# Binding the Phe42 strand face of a bacterial DUF1830 domain

An exposed phenylalanine stood out on this site: a broad aromatic ring on a strand, surrounded by charged and polar neighbours. The target was a DUF1830 domain-containing protein from Bacteria, and the binder was an 84-residue helical miniprotein. All structures and binding effects described here came from computation; none was measured.

Target sequence: MLKFNLETSFVVCINNQEYQASLEVRKIYQIIPDSRAAEHQFIRVIDESGEDYLYPVAYFVPIELPKAVEVIFA

Starting binder, the first parent sequence: GESESEEEEELFERIVAIILEAIETVENKSEVRAVERQIISEAGDNPEVAAALMLDLNAYRHGRPAEAWRRYRKLKKKRLKKLQ

Structure prediction before any mutation:
Amino acid sequence: MLKFNLETSFVVCINNQEYQASLEVRKIYQIIPDSRAAEHQFIRVIDESGEDYLYPVAYFVPIELPKAVEVIFA
Amino acid sequence: GESESEEEEELFERIVAIILEAIETVENKSEVRAVERQIISEAGDNPEVAAALMLDLNAYRHGRPAEAWRRYRKLKKKRLKKLQ
Repeated sequence: MLKFNLETSFVVCINNQEYQASLEVRKIYQIIPDSRAAEHQFIRVIDESGEDYLYPVAYFVPIELPKAVEVIFA
Repeated sequence: GESESEEEEELFERIVAIILEAIETVENKSEVRAVERQIISEAGDNPEVAAALMLDLNAYRHGRPAEAWRRYRKLKKKRLKKLQ
């Protein structure tokens, strides 16, 4: 089971079944911390639409980015 | 503790139906958040169902037909077989 905390800011998509226009496999996405959702196997992700959505945590793997890369998402 | 029963399953099915109807009427971000909370609070103890409902909400928000309903029915049949 993948667990997210307040320090996790980015994820890599590993599953985009049925949501190919909204998520791309191998692409990095920014998340918005949502502890209640995380308790129930969801993660809040800013997807390709630019809006936030709750997705099953199983679609993603958390990743730590160097700070120079993080600024690209700001 | 409580055991799962036919009454609990019928109540759960009614809750799922209410959530599916709410998904189809969502018009703004406040309503989206309300449906998200409803899915988590009402179906969160059933991860496969909660995931199907959440993905159905997402599909609706992306302007696509909801396909999660069919996944839910398949999961329901699987659960009922295990209980027998």

The phenylalanine was the target's Phe42. Beside it lay the target's Arg44 and Leu54, with acidic Asp47, Glu51 and Asp52 further along and Glu18 and Tyr19 on a nearby loop. In the starting model, the binder covered this surface mainly with helices 2 and 3. Ile40, Ala50 and Met54 of the binder packed against Phe42, while charged and polar side chains surrounded that greasy centre.

## The acid facing Arg44

The first candidate carried Glu36Asp, on binder helix 2. Glu36 had formed a salt bridge with the target's Arg44 and packed against its Leu54. Computed binding went down sharply, and the parent sequence stood. The model gave no placement reliable enough to read new contacts from. Aspartate keeps the negative charge but is shorter, so it may have held this spot less well.

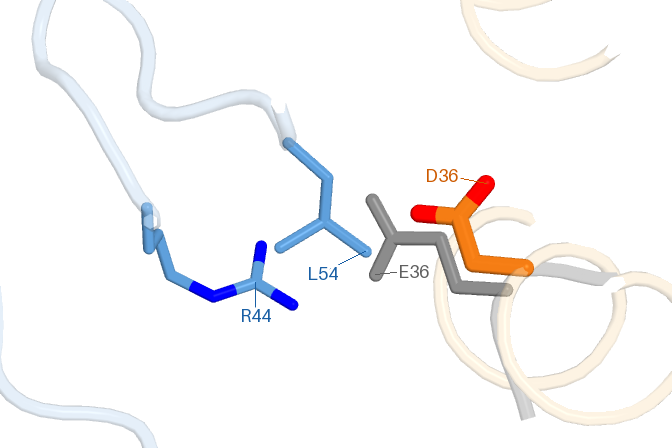
Close-up of Glu36Asp, with the old side chain in gray, the new one in orange and the target's Arg44 and Leu54 in blue. Each close-up shows one of several predicted models, with close polar atoms joined by dashes; the discussion ignores those that don't recur across predictions.

## The helix 3 face

The next candidate combined Met54Ile and His62Gln, both on helix 3. Met54 had packed on the target's Phe42 and Leu54; His62 had hydrogen-bonded to Ser22, Asp47 and Tyr53 and packed on Ser22 and Tyr53. The modelled interface deteriorated, so neither replacement was kept. Ile54 touched the same two residues as before. Gln62 kept its hydrogen bonds to Ser22 and Asp47 but lost the one to Tyr53, perhaps a part of the cost. The pair could not be separated here.

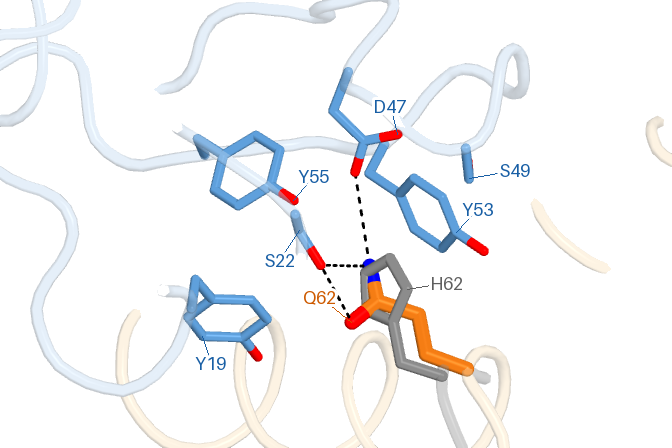
Close-up of His62Gln, with the target's Tyr19, Ser22, Asp47, Ser49, Tyr53 and Tyr55.

Leu55Arg came next, also on helix 3. Leu55 had packed on the target's Tyr19, Tyr55, Pro56 and Tyr59, and its backbone had hydrogen-bonded to Tyr19. Computed binding went up, and the variant became the parent sequence. Arg55 packed on Glu18 and Tyr19 instead, giving up much of the greasy contact. A likely reason is charge: arginine is positive, and Glu18 is negative.

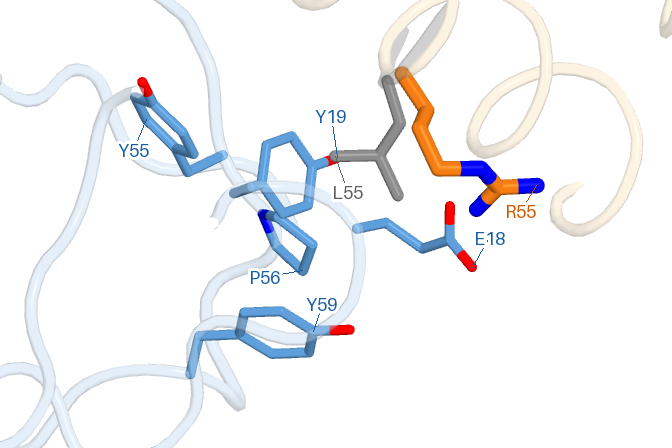
Close-up of Leu55Arg, with the target's Glu18, Tyr19, Tyr55, Pro56 and Tyr59.

Another candidate paired Gly44Thr, in the loop after helix 2, with Arg61Trp on helix 3. Gly44 had only grazed the target's His40, while Arg61 had packed on Tyr53. The modelled interface deteriorated badly, and the parent sequence was retained. No dependable placement emerged, so the new contacts could not be read. Tryptophan's bulk and lack of charge may have suited the spot poorly, but the loop change could equally have been to blame.

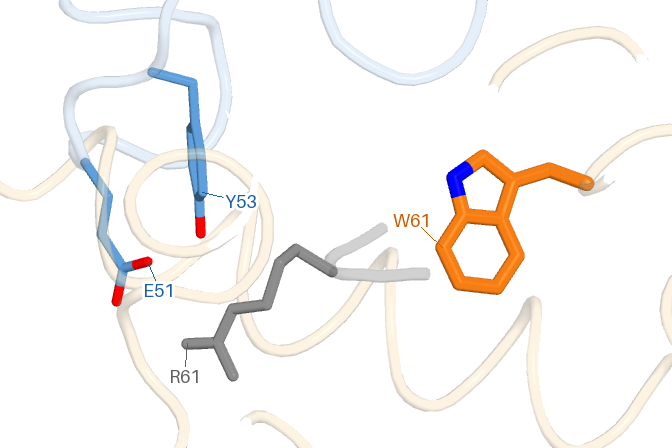
Close-up of Arg61Trp, the variant laid onto the earlier design's pose, with the target's Glu51 and Tyr53.

## The charged flanks

Lys29Met changed the helix 2 residue that had formed a salt bridge with the target's Asp52. Computed binding stayed level, and the parent sequence was left as it was. Met29 made only slight contact with Asp52. Binder Arg33 also paired with that aspartate, which may be why the loss of one positive charge was tolerated.

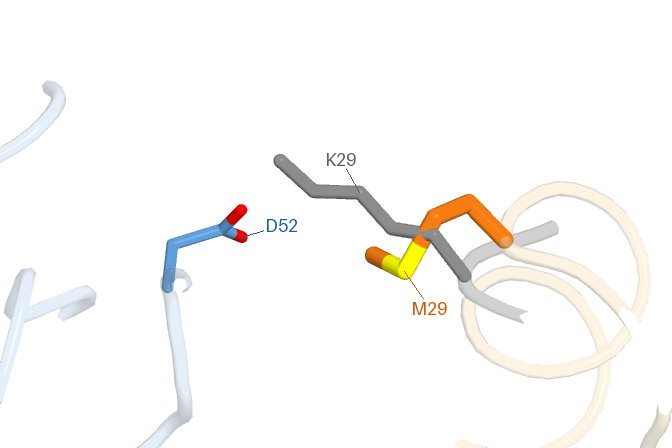
Close-up of Lys29Met, with the target's Asp52.

On helix 4, Arg71Met replaced a residue whose one recorded contact was a salt bridge with the target's Glu18. The modelled interface deteriorated, and the replacement was dropped. Met71 found no steady partner on the target. A greasy side chain left without a partner may have been unfavourable, though the contacts alone did not prove it.

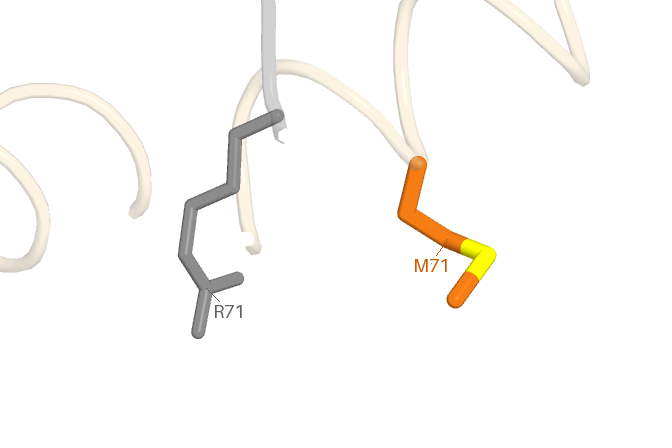
Close-up of Arg71Met, the old binder laid onto the new pose, with no target residue close enough to be drawn.

## The outer side of helix 2

Two replacements on helix 2 were then made together, Arg37Tyr and Ser41Asp. Neither Arg37 nor Ser41 had held a steady contact with the target. The modelled interface improved, and both changes passed into the new parent sequence. Tyr37 hydrogen-bonded to the target's Asp34 and Arg44 and packed on Asp34 and Arg36, while Asp41 formed a salt bridge with Arg36. Replacing a positive charge and adding a negative one probably suited this arginine-bearing edge, but the credit belonged to the pair. Glu36 also gained a side-chain hydrogen bond to the backbone of the target's Leu54.

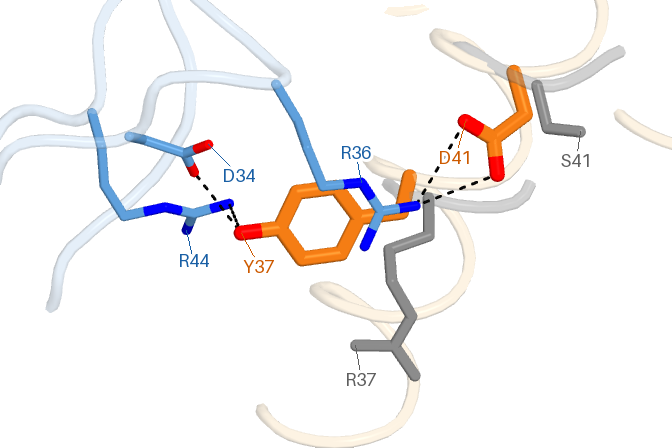
Close-up of Arg37Tyr and Ser41Asp, with the target's Asp34, Arg36 and Arg44.

Glu36Asp returned in this new setting, joined by Ile40Leu. Glu36 now held Arg44 through a salt bridge and Leu54 through packing and the backbone hydrogen bond; Ile40 packed on the target's Ala37, His40 and Leu54. Computed binding went down, and the parent sequence remained in place. Asp36 kept the salt bridge and the packing but lost the hydrogen bond, as its shorter reach might suggest. Leu40 touched His40 and Phe42, no longer Ala37 or Leu54. The two effects stayed entangled.

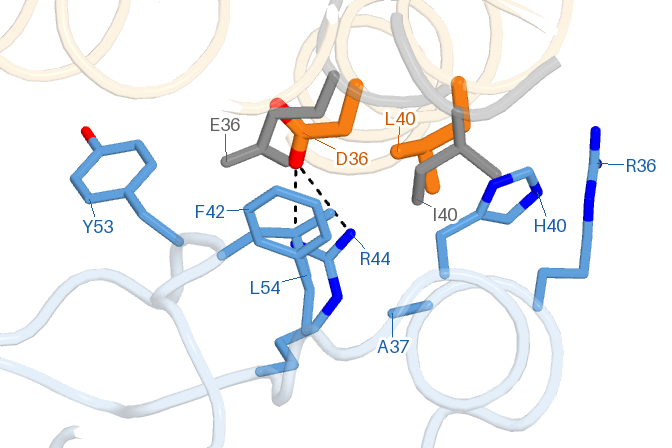
Close-up of Ile40Leu and Glu36Asp, with the target's Arg36, Ala37, His40, Phe42, Arg44, Tyr53 and Leu54.

## The greasy centre and its rim

Met54Ile was now tried alone. Met54 still packed on the target's Phe42 and Leu54. The modelled interface deteriorated badly, and methionine was kept. Ile54 touched the same two residues, so its direct contacts did not explain the size of the drop. Isoleucine is branched and less flexible than methionine, which may have made it a poorer fit.

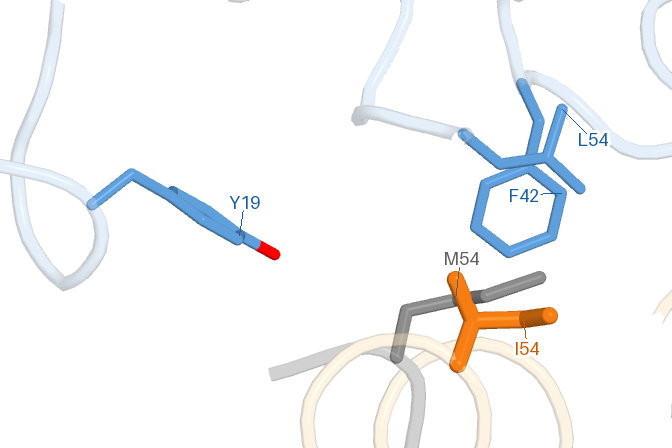
Close-up of Met54Ile, with the target's Tyr19, Phe42 and Leu54.

A further helix 3 candidate joined Ala51Val to Asn58Ser. Ala51 had made slight contact with the target's Tyr19 and Phe42; Asn58 had packed on Tyr19 and hydrogen-bonded to Ser22. Computed binding was essentially unchanged, and the parent sequence carried on. Val51 packed on Phe42 and Pro56, while Ser58 kept Tyr19 but lost Ser22. Binder His62 picked up a hydrogen bond to Ser22, which may have helped to balance the loss.

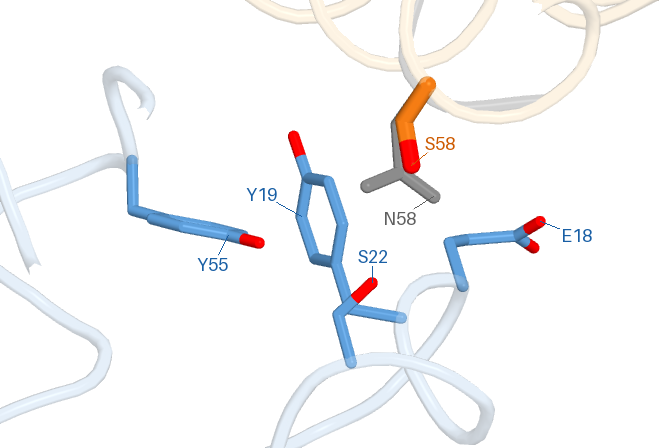
Close-up of Asn58Ser, with the target's Glu18, Tyr19, Ser22 and Tyr55.

Ile40Met and Arg55Phe followed as a pair. Ile40 had packed on the target's Ala37, His40 and Leu54, and Arg55 on Glu18 and Tyr19. The modelled interface deteriorated, leaving the parent sequence in force. Met40 exchanged Leu54 for Phe42, and Phe55 touched the same residues as arginine had. Phenylalanine brings no charge to answer Glu18, a plausible part of the loss, though the change at position 40 may have shared in it.

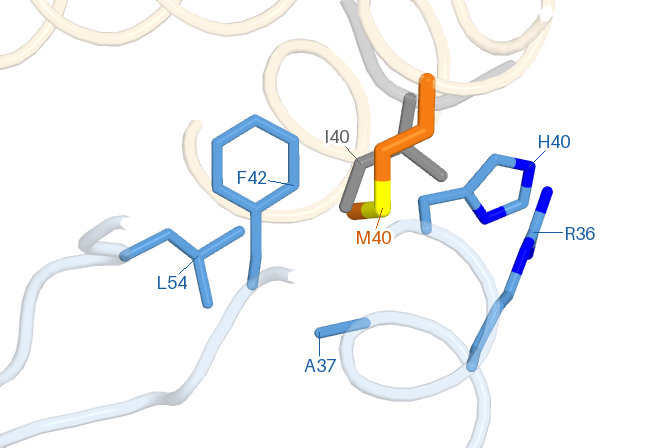
Close-up of Ile40Met, with the target's Arg36, Ala37, His40, Phe42 and Leu54.

## The flanks revisited

Arg71Ala removed most of the side chain that had paired with the target's Glu18. Computed binding held steady, and arginine stayed in the parent sequence. Ala71 made no steady contact with the target. The salt bridge therefore seemed dispensable in the model, and its loss alone was a weak explanation for the poorer result with methionine.

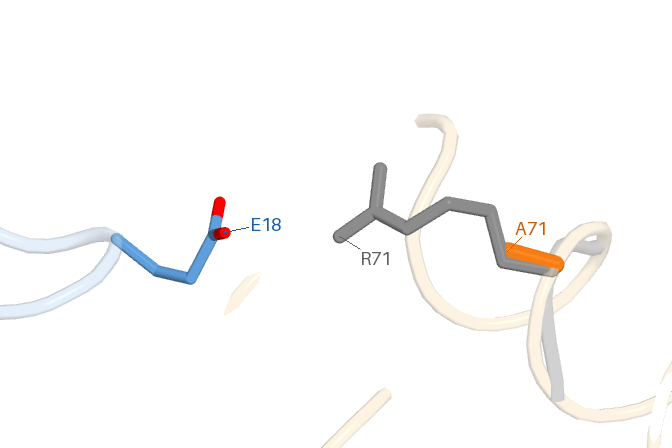
Close-up of Arg71Ala, with the target's Glu18.

Lys29Arg revisited the other flank. Lys29 had packed on the target's Glu51 and Asp52 and formed a salt bridge with Asp52. The modelled interface neither improved nor deteriorated appreciably, and the lysine was kept. Arg29 formed salt bridges with both acids and still packed on Glu51. The positive charge was conserved, which fits the small effect.

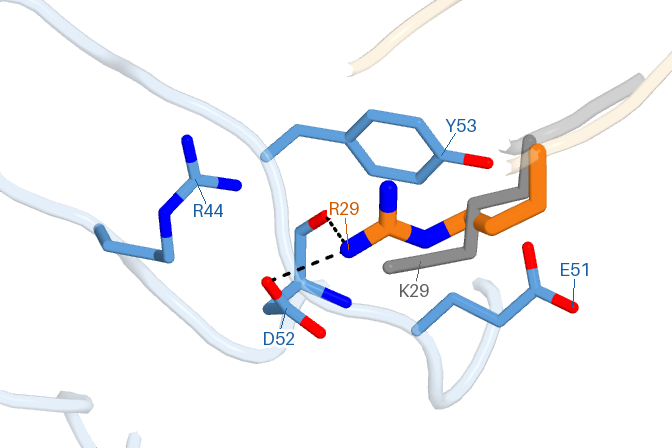
Close-up of Lys29Arg, with the target's Arg44, Glu51, Asp52 and Tyr53.

## Around Glu36, His62 and Lys29

Glu36Asp appeared again, this time with His62Lys. Glu36 had its salt bridge to Arg44 and both contacts with Leu54, while His62 packed only on the target's Ala21. Computed binding went down sharply, and neither replacement was adopted. Lys62 gained a salt bridge with Asp47, hydrogen bonds to Ser22 and Tyr55, and packing on Tyr53. Asp36 kept Arg44 but again lost the backbone hydrogen bond, and Lys29 lost its contacts with Glu51 and Asp52. Those losses may have outweighed the gains, but the two replacements were not isolated.

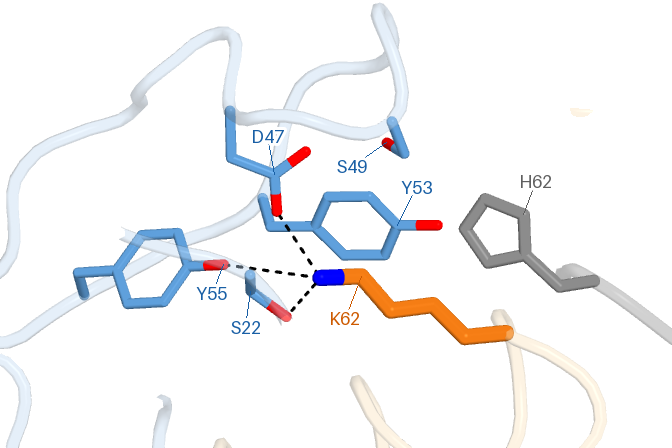
Close-up of His62Lys, the old binder laid onto the new pose, with the target's Ser22, Asp47, Ser49, Tyr53 and Tyr55.

Glu36Pro tested the same helix 2 position alone, where glutamate had held Arg44 and Leu54. The modelled interface deteriorated badly, and glutamate remained. Pro36 still packed on Leu54 but lost both the salt bridge and the hydrogen bond. Proline has no charge to offer Arg44, a likely reason for much of the fall.

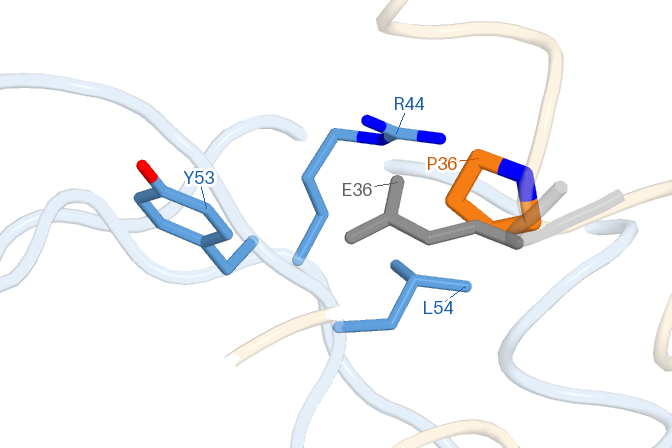
Close-up of Glu36Pro, with the target's Arg44, Tyr53 and Leu54.

Lys29Phe put an aromatic ring where lysine had packed on Glu51 and Asp52 and formed a salt bridge with Asp52. Computed binding barely moved, and the parent sequence was unchanged. Phe29 packed on both acids and on the target's Tyr53. Contact with that aromatic neighbour may have made up for the missing charge.

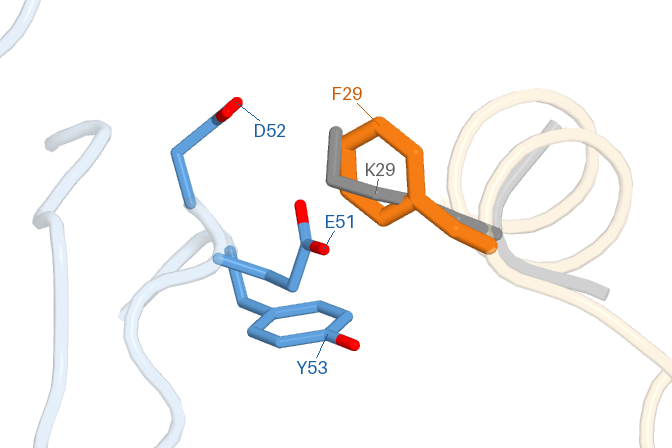
Close-up of Lys29Phe, with the target's Glu51, Asp52 and Tyr53.

## What this target wants from a binder

The best design overall was the parent sequence carrying Leu55Arg, Arg37Tyr and Ser41Asp, with a better computed interface than the starting binder.

Final binder sequence: GESESEEEEELFERIVAIILEAIETVENKSEVRAVEYQIIDEAGDNPEVAAALMRDLNAYRHGRPAEAWRRYRKLKKKRLKKLQ

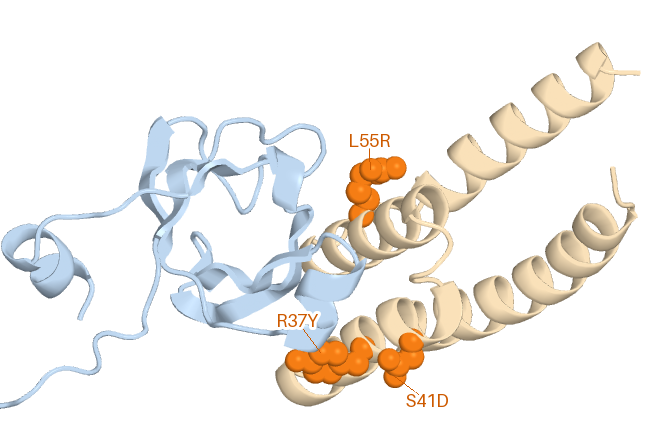
The whole final complex, with the target in pale blue, the binder in pale orange and the side chains that differ from the start as orange spheres.

The predictions favored a glutamate at binder position 36, facing the target's Arg44 and Leu54. Proline alone was much worse there, and aspartate was worse alone and in both pairings. Methionine at position 54 was favored against Phe42 and Leu54; isoleucine did poorly even with the same contacts. Isoleucine at position 40 belonged to the same greasy centre, but leucine and methionine were tried there only alongside other changes, so its preference was less certain.

Around that centre, the predictions favored matching charge and polarity. Arginine at position 55 suited the Glu18 and Tyr19 edge better than leucine, and probably better than phenylalanine. Tyrosine at 37 and aspartate at 41 suited the Arg36 edge as a pair. Histidine at 62 was the safer choice, though its alternatives were never tested alone, and the same doubt covered glycine at 44 and arginine at 61.

The flanks were more forgiving. Position 29 accepted lysine, arginine, methionine or phenylalanine with little computed change, and position 71 accepted arginine or alanine but not methionine. The main things to avoid were shortening or removing the acid at 36, putting a branched side chain at 54, and judging a replacement by its number of contacts alone.